Client: A tyrosine stands out on a helix in this site on NifQ, a nitrogen fixation protein from Rhodospirillales. Here are the starting sequences.

NifQ, possibly a single domain: MPPPYGPDLSPCGADSLDTYLFGRILALAATAPARPLTAATGLTRAALERLLRRHLPDRLALLDAVPPDAGTGEDAPEEPDLRQLLLEHGATGAEEEVWLAAIVARRSLEPNHLWQDLGLASRADLNALFRRHFPALVRRNAGDMKWKKFFYRELCRREGMLICKSPNCEVCTDVHACFGQEDGPALLTGLWR

Our 63-residue minibinder: MSEEYRREMEELAEIAAEKFGEPYYEAALEMGERVARKYPEGIAAELVKASFMRMMDAIEYGL

The two are predicted to dock like this:
Amino acid sequence: MPPPYGPDLSPCGADSLDTYLFGRILALAATAPARPLTAATGLTRAALERLLRRHLPDRLALLDAVPPDAGTGEDAPEEPDLRQLLLEHGATGAEEEVWLAAIVARRSLEPNHLWQDLGLASRADLNALFRRHFPALVRRNAGDMKWKKFFYRELCRREGMLICKSPNCEVCTDVHACFGQEDGPALLTGLWR
Amino acid sequence: MSEEYRREMEELAEIAAEKFGEPYYEAALEMGERVARKYPEGIAAELVKASFMRMMDAIEYGL
């Protein structure tokens, strides 16, 4: 059973998994004091409006703090490659995959586990996101490698990317640190679990 | 490409090779050249260092 939605998304089950995921993602991204939501997510204002109108129409006010001319900020060097990795493994070609590719790539630049940096409640939420939108990546990560490590390993394996195809991309100083469970506090506090 | 930038990238490449093996030496240099084609060298050095640190942290500590 998926985790319960926050009170503003109640009752559960009438909304989609996508509504839950985007709700948590945008709630955390909106807490960044130094960046507009466009820079925090890697999405243009127009894309955020489309996303909000489709999945979270009651949260359109999140755009009030986004200047009309706000950009998405500069890409990190690896960011276009991360977006491409995700898009190549999309389930259906849906617009949600394009939005999530940008979001996941941008939030992967943050210092915590990916589920934490996406505002999710657990790694299980993150796995549900990938099973729904990028199931081919779940199959490639059959060993249950931590997701940011997996992403950089996959970038390392692709020619013309940041890193060569080195066996040392498999290096792990602690098996529990690199595979399996990801403990730690959720970054989105309050009503979200 | 200035001598200072090349030296900085070679230092990163040496750290990467020592920590993760010889192929990372060339990977670090390639990233340095790729980023310097898009950005002034001061900005490029900062971006490459940050990207490399993110990669090393994710791989080594399992993020």

Consultant: All structures and binding effects here are presumably reasonable guesses from computation, not measurements. That tyrosine is Tyr152, and the binder faces it and its surroundings mainly with helices 2 and 3. Residues I number up to 63 are the binder's; higher numbers are NifQ's.

Client: Do Arg34→Asn, Arg54→Val and Ile59→Tyr together cost us any binding?

Consultant: Yes, a large loss is predicted. On helix 3, Arg54 originally forms a salt bridge with Glu78 and rests against Leu109, while Ile59 touches Cys169. Valine cannot replace that bridge, but the variant has no reliable pose, so blame is hard to assign.

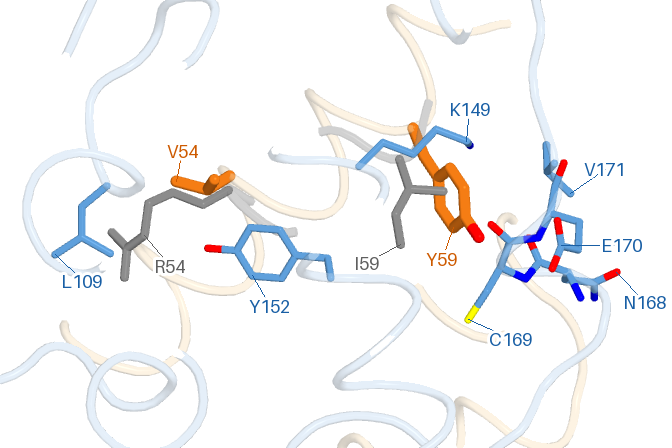
Arg54→Val and Ile59→Tyr overlaid on the earlier pose near Leu109, Lys149 and Tyr152, with old side chains gray, new ones orange and target residues blue. Here and below, any dashes link polar atoms that lie close in one sampled model; the text follows the consensus of the predictions, so the two can differ.

Client: What is your best estimate for Arg54→Glu, Ile59→Glu and Leu63→Ser?

Consultant: Much weaker binding, by this estimate, with no dependable placement. Glu54 would face the like-charged Glu78, and serine offers little to replace terminal Leu63's packing against Lys148.

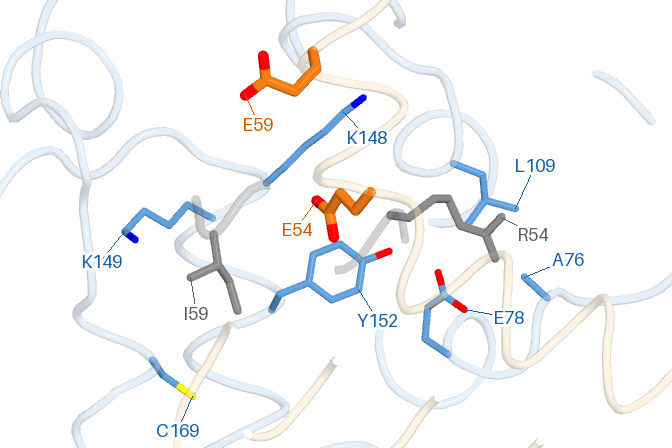
Arg54→Glu and Ile59→Glu overlaid on the earlier pose near Glu78, Lys149 and Tyr152.

Client: Should Pro23→Leu, Met31→Phe and Tyr61→Phe keep, gain or lose binding?

Consultant: They are likely to lose a lot. On helix 2, Leu23 gives up proline's contact with Ser166, and Phe31 meets Pro77 and Met161 instead of Leu162. Position 61 still only grazes Ala177. The binder shifts, pulling Ser51 off Pro77.

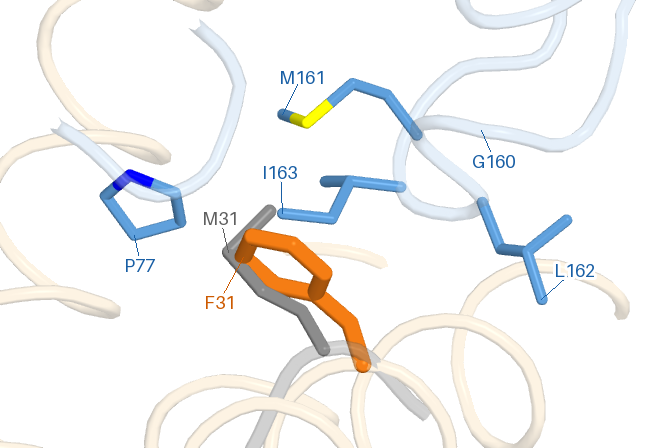
Met31→Phe near Pro77, Met161 and Leu162.

Client: Describe Arg54→Glu alone.

Consultant: Decline, predicted to be steep. No convincing pose remains. I infer that swapping attraction to Glu78 for repulsion removes an anchor.

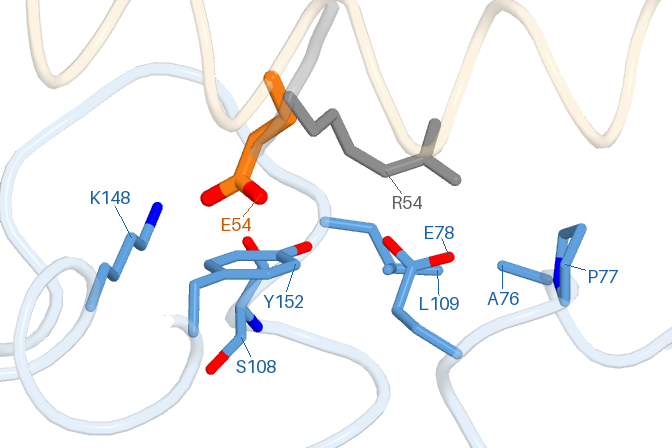
Arg54→Glu overlaid on the earlier pose near Glu78 and Leu109.

Client: Is there a cost to Gly21→Phe, Val35→Ala and Leu63→Tyr?

Consultant: Yes, binding is predicted to fall. Phe21 only brushes the target, and the smaller Ala35 loses valine's contact with Pro77. Tyr63 stays against Lys148, but its backbone hydrogen bonds go to Trp147 and Lys148 instead of His113.

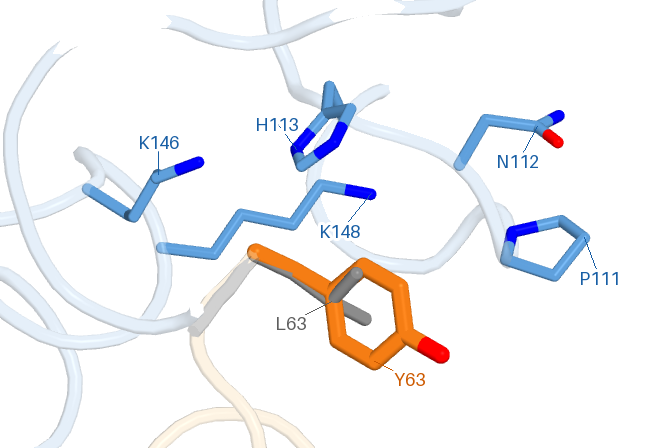
Leu63→Tyr near His113 and Lys148.

Client: Would Gly21→Asn, Tyr24→Phe and Ser51→Lys strengthen, weaken or preserve binding?

Consultant: Weaken it greatly, by this estimate. Tyr24 normally lies against Ile163, Ser166 and Cys169, while Ser51 touches Pro77 and hydrogen-bonds to Glu78. Both hydroxyls go, and lysine may crowd that spot, but without a trustworthy pose this is conjecture.

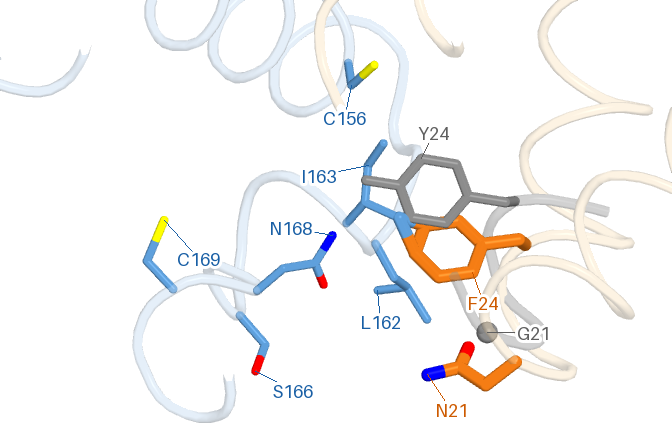
Tyr24→Phe and Gly21→Asn near Ile163, Ser166 and Asn168.

Client: What is expected of Leu63→Pro?

Consultant: It is likely to lose much of its binding. The His113 hydrogen bond and Lys148 packing vanish, and the binder moves, taking Ala58 off Lys148 too. Proline's constrained backbone may suit this terminus poorly.

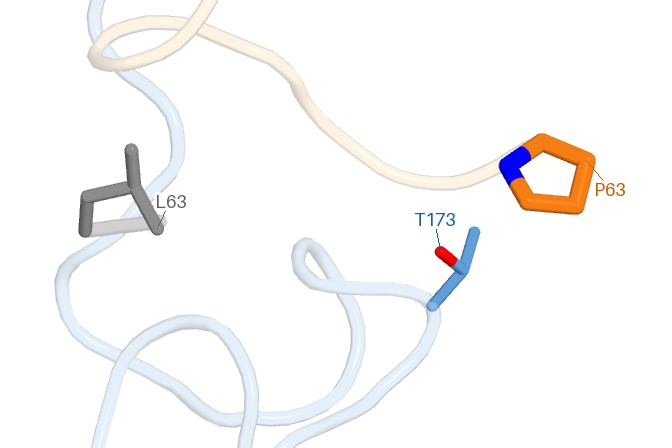
Leu63→Pro near Thr173, with the old binder overlaid on the new pose.

Client: A verdict on Glu30→Arg?

Consultant: Improvement, as modelled. Glu30 on helix 2 has no stable partner, whereas arginine forms a salt bridge with Glu159, as Arg34 now does too. Positive charge probably suits this acidic neighbor. This variant becomes the current lead.

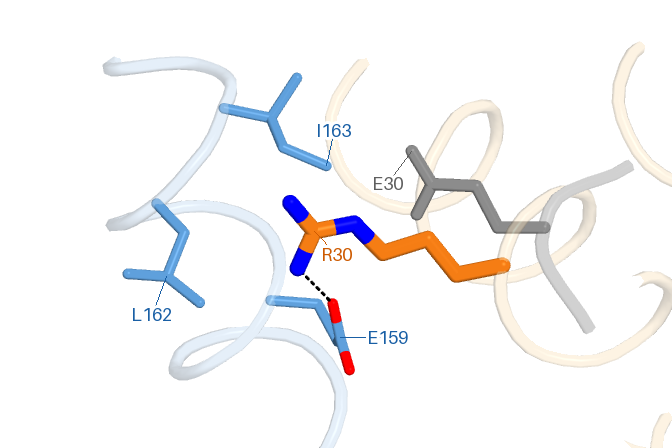
Glu30→Arg near Glu159, Leu162 and Ile163.

Client: Do Arg54→Tyr, Glu60→Gln and Leu63→Val cost the current lead anything?

Consultant: Yes, heavily, in the prediction, and no clear pose emerges. Glu60 is only marginally in contact, so I suspect tyrosine's lack of a charge for Glu78, or the shortened side chain at 63.

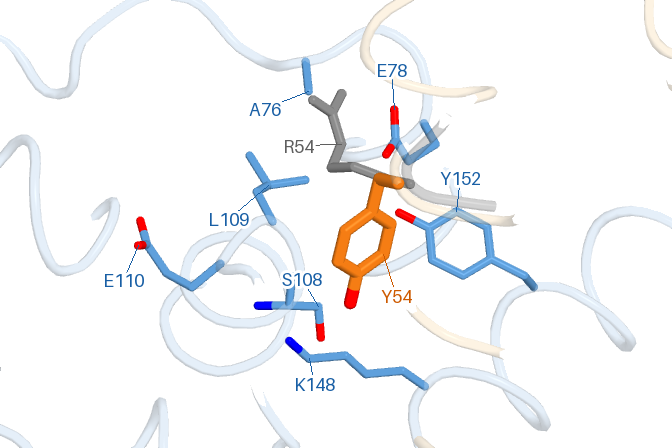
Arg54→Tyr overlaid on the earlier pose near Glu78, Leu109 and Tyr152.

Client: Your estimate for Phe20→Glu, Arg34→Gly and Ile59→Phe?

Consultant: Far weaker predicted binding. Position 20 on helix 1 leaves Val171. Gly34 forfeits bridges to Asp81 and Glu159 and may loosen helix 2, where Arg30's bridge also breaks. Phe59 lies against Lys149, Tyr152 and Arg153, apparently without compensating.

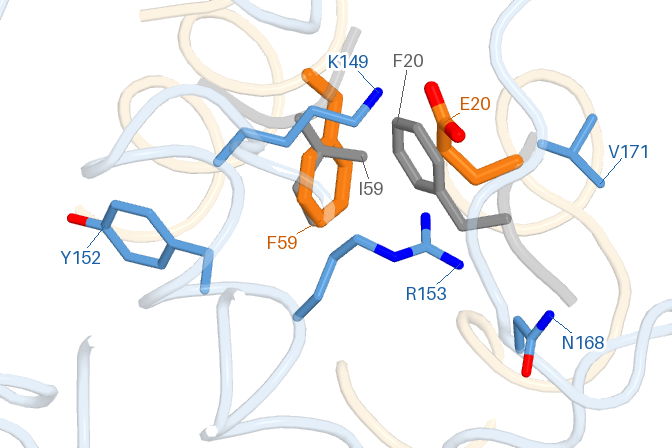
Ile59→Phe and Phe20→Glu near Tyr152, Arg153 and Val171.

Client: Do Glu26→Leu, Tyr39→Phe and Arg54→Glu keep, gain or lose binding?

Consultant: A severe loss is likely, with the placement unresolved. Glu26 has no regular partner, but the loop residue Tyr39 sheds the hydroxyl it uses to bond with Glu74. The charge reversal at 54 could suffice, given its effect alone.

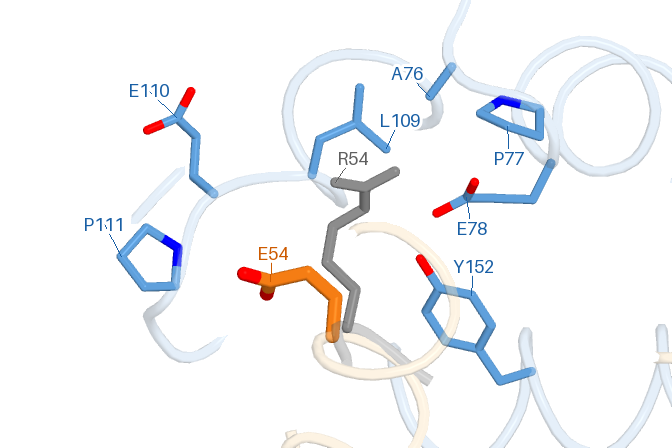
Arg54→Glu overlaid on the earlier pose near Pro77, Leu109 and Tyr152.

Client: And Ile59→Lys?

Consultant: Decline, computed to be large. In the current lead, Ile59 sits against Tyr152 and its backbone bonds to Lys149. Lysine yields no credible pose, perhaps because it brings positive charge near Lys149 and Arg153 where a compact hydrophobic group fits.

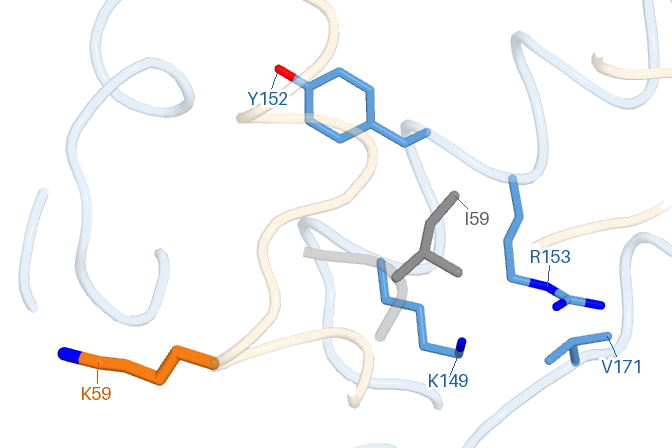
Ile59→Lys overlaid on the earlier pose near Lys149, Tyr152 and Arg153.

Client: Do we pay for Arg30→Phe, Lys38→Val and Leu63→Asn?

Consultant: Yes, predicted binding drops. Phe30 trades the Glu159 bridge for contact with Met161, and position 38 stays unengaged. As the binder shifts, Asn63 bonds to Pro111's backbone, abandoning His113 and Lys148.

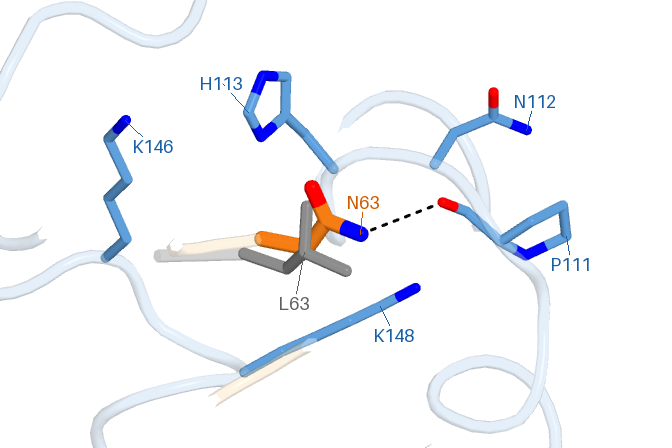
Leu63→Asn near Pro111, His113 and Lys148.

Client: How would you estimate Phe20→Tyr, Arg34→Met and Tyr61→Arg?

Consultant: They strengthen binding, by this estimate. Tyr20 leaves Val171, and Met34 lies against Glu159 in place of arginine's salt bridges. Arg61, on helix 3, reaches Pro111's backbone with a hydrogen bond, where tyrosine only skims Ala177.

The binder resettles: Lys38 pairs with Asp81, Leu63 nestles against His113, and Arg30 exchanges Glu159 for Gly160's backbone. No single edit can take the credit, and all three enter the current lead.

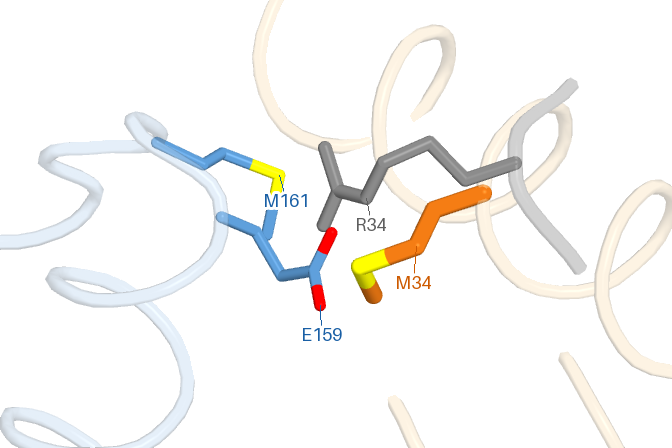
Arg34→Met near Glu159 and Met161, with the old binder overlaid on the new pose.

Client: Is Arg54→Phe expected to keep, gain or lose binding?

Consultant: It is likely to lose badly, with no settled pose. A ring might cover Leu109 but cannot pair with Glu78. Alongside the valine, glutamate and tyrosine variants, this suggests that the positive charge matters.

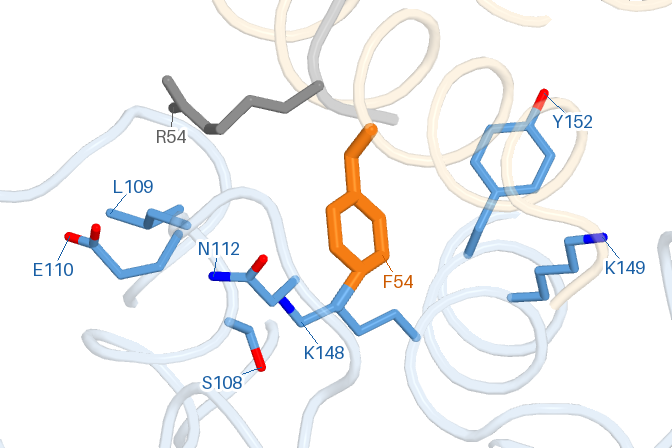
Arg54→Phe overlaid on the earlier pose near Leu109, Lys148 and Tyr152.

Client: A verdict on Met31→Tyr, Leu47→Lys and Met55→Arg?

Consultant: Improvement, by prediction. Tyr31 rests on Met161, which methionine only brushes. On helix 3, Lys47 trades Pro77 packing for a salt bridge with Glu74. Arg55 gives up Ile163 but keeps Tyr152 and Cys156 while pairing with Glu159. Long basic side chains plausibly serve twice here, packing with their stems and reaching acids with their tips. The edits carry forward together as the current lead.

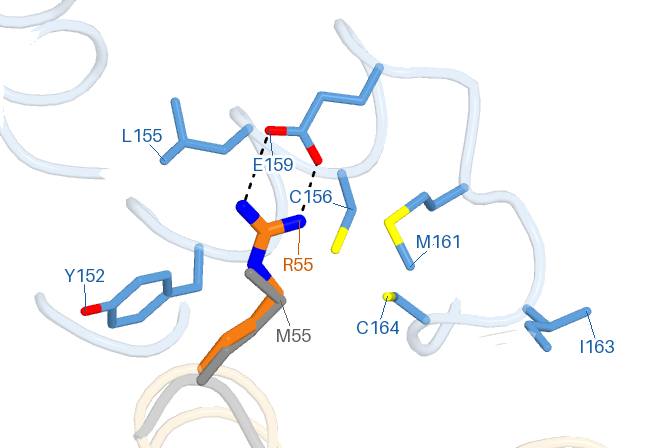
Met55→Arg near Tyr152, Cys156 and Glu159.

Client: Do Lys38→Tyr, Ala58→Phe and Gly62→Phe cost us binding?

Consultant: Yes, a great deal, as modelled. Tyr38 loses the Asp81 bridge, and Phe62 finds no lasting contact. Phe58 keeps alanine's partners, Lys148 and Tyr152, but the added bulk may displace the terminus, since Arg61 and Leu63 lose their hydrogen bonds.

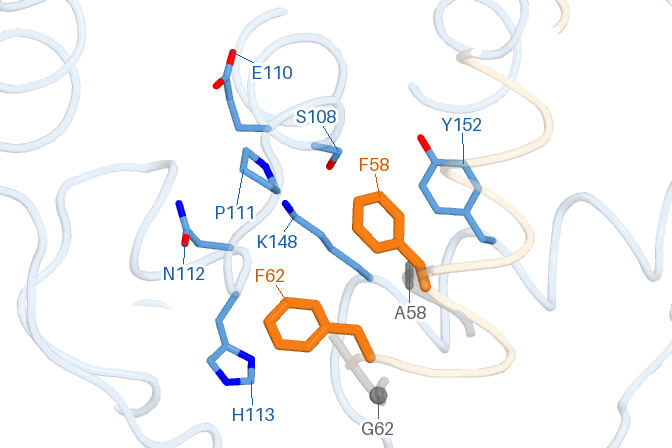
Ala58→Phe and Gly62→Phe near His113, Lys148 and Tyr152.

Client: What is your estimate for Arg55→Glu, Gly62→Pro and Leu63→Phe?

Consultant: Predicted binding weakens sharply. Glu55 still touches Tyr152 and Cys156 but cannot bridge to Glu159. Pro62 makes only glancing contacts, Phe63 leaves His113 and Lys148 for Ala177, and Arg61 releases Pro111. Either the charge reversal or the rearranged terminus could be responsible.

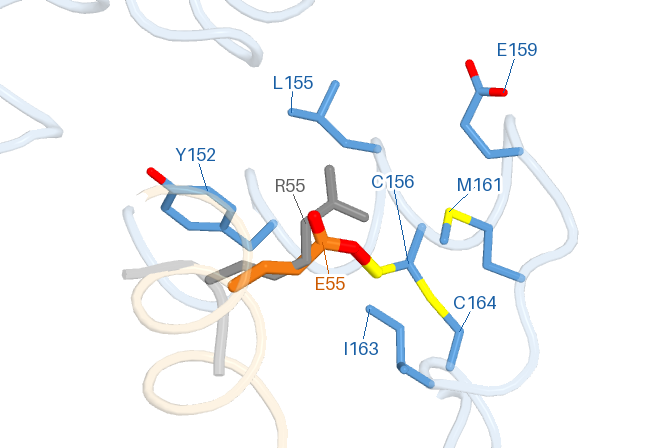
Arg55→Glu near Tyr152, Cys156 and Glu159.

Client: Which design is best overall?

Consultant: The current lead, carrying Tyr20, Arg30, Tyr31, Met34, Lys47, Arg55 and Arg61. It has a confidently modelled interface and is predicted to bind far better than the start.

Its sequence: MSEEYRREMEELAEIAAEKYGEPYYEAALRYGEMVARKYPEGIAAEKVKASFMRRMDAIERGL

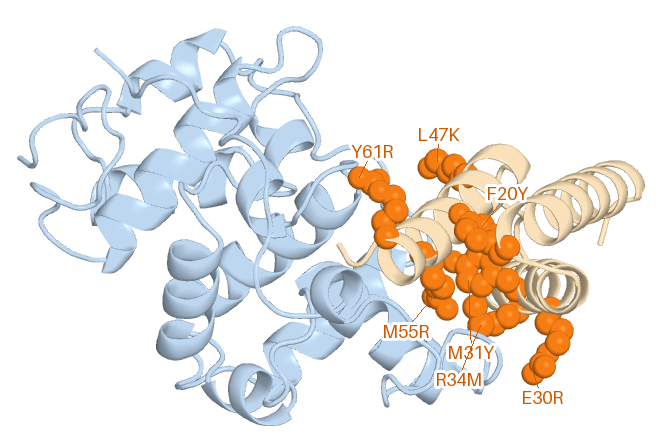
The final complex, with the target pale blue, the binder pale orange and side chains that differ from the start as orange spheres.

Client: So what does this target want from a binder?

Consultant: The predictions favor positive side chains facing its acids: above all Arg54 at Glu78, with Lys47 at Glu74, Lys38 at Asp81 and Arg55 at Glu159. Arg30 helps on its own, though its bridge does not persist.

They also favor hydrophobic packing: Ala58 and Ile59 against Tyr152, Tyr31 against Met161, and Val35, Tyr39 and Ile43 around Pro77. Tyr24 and Ser51 supply hydrogen bonds to Ile163's backbone and Glu78, while Arg61 and Leu63 hold the terminus at Pro111, His113 and Lys148.

They argue against replacing Arg54, putting lysine at 59 or putting proline at 63. Acid at 55, bulk at 58 and 62, and other replacements at 59 and 63 also look unfavorable, though that evidence comes only from combined edits.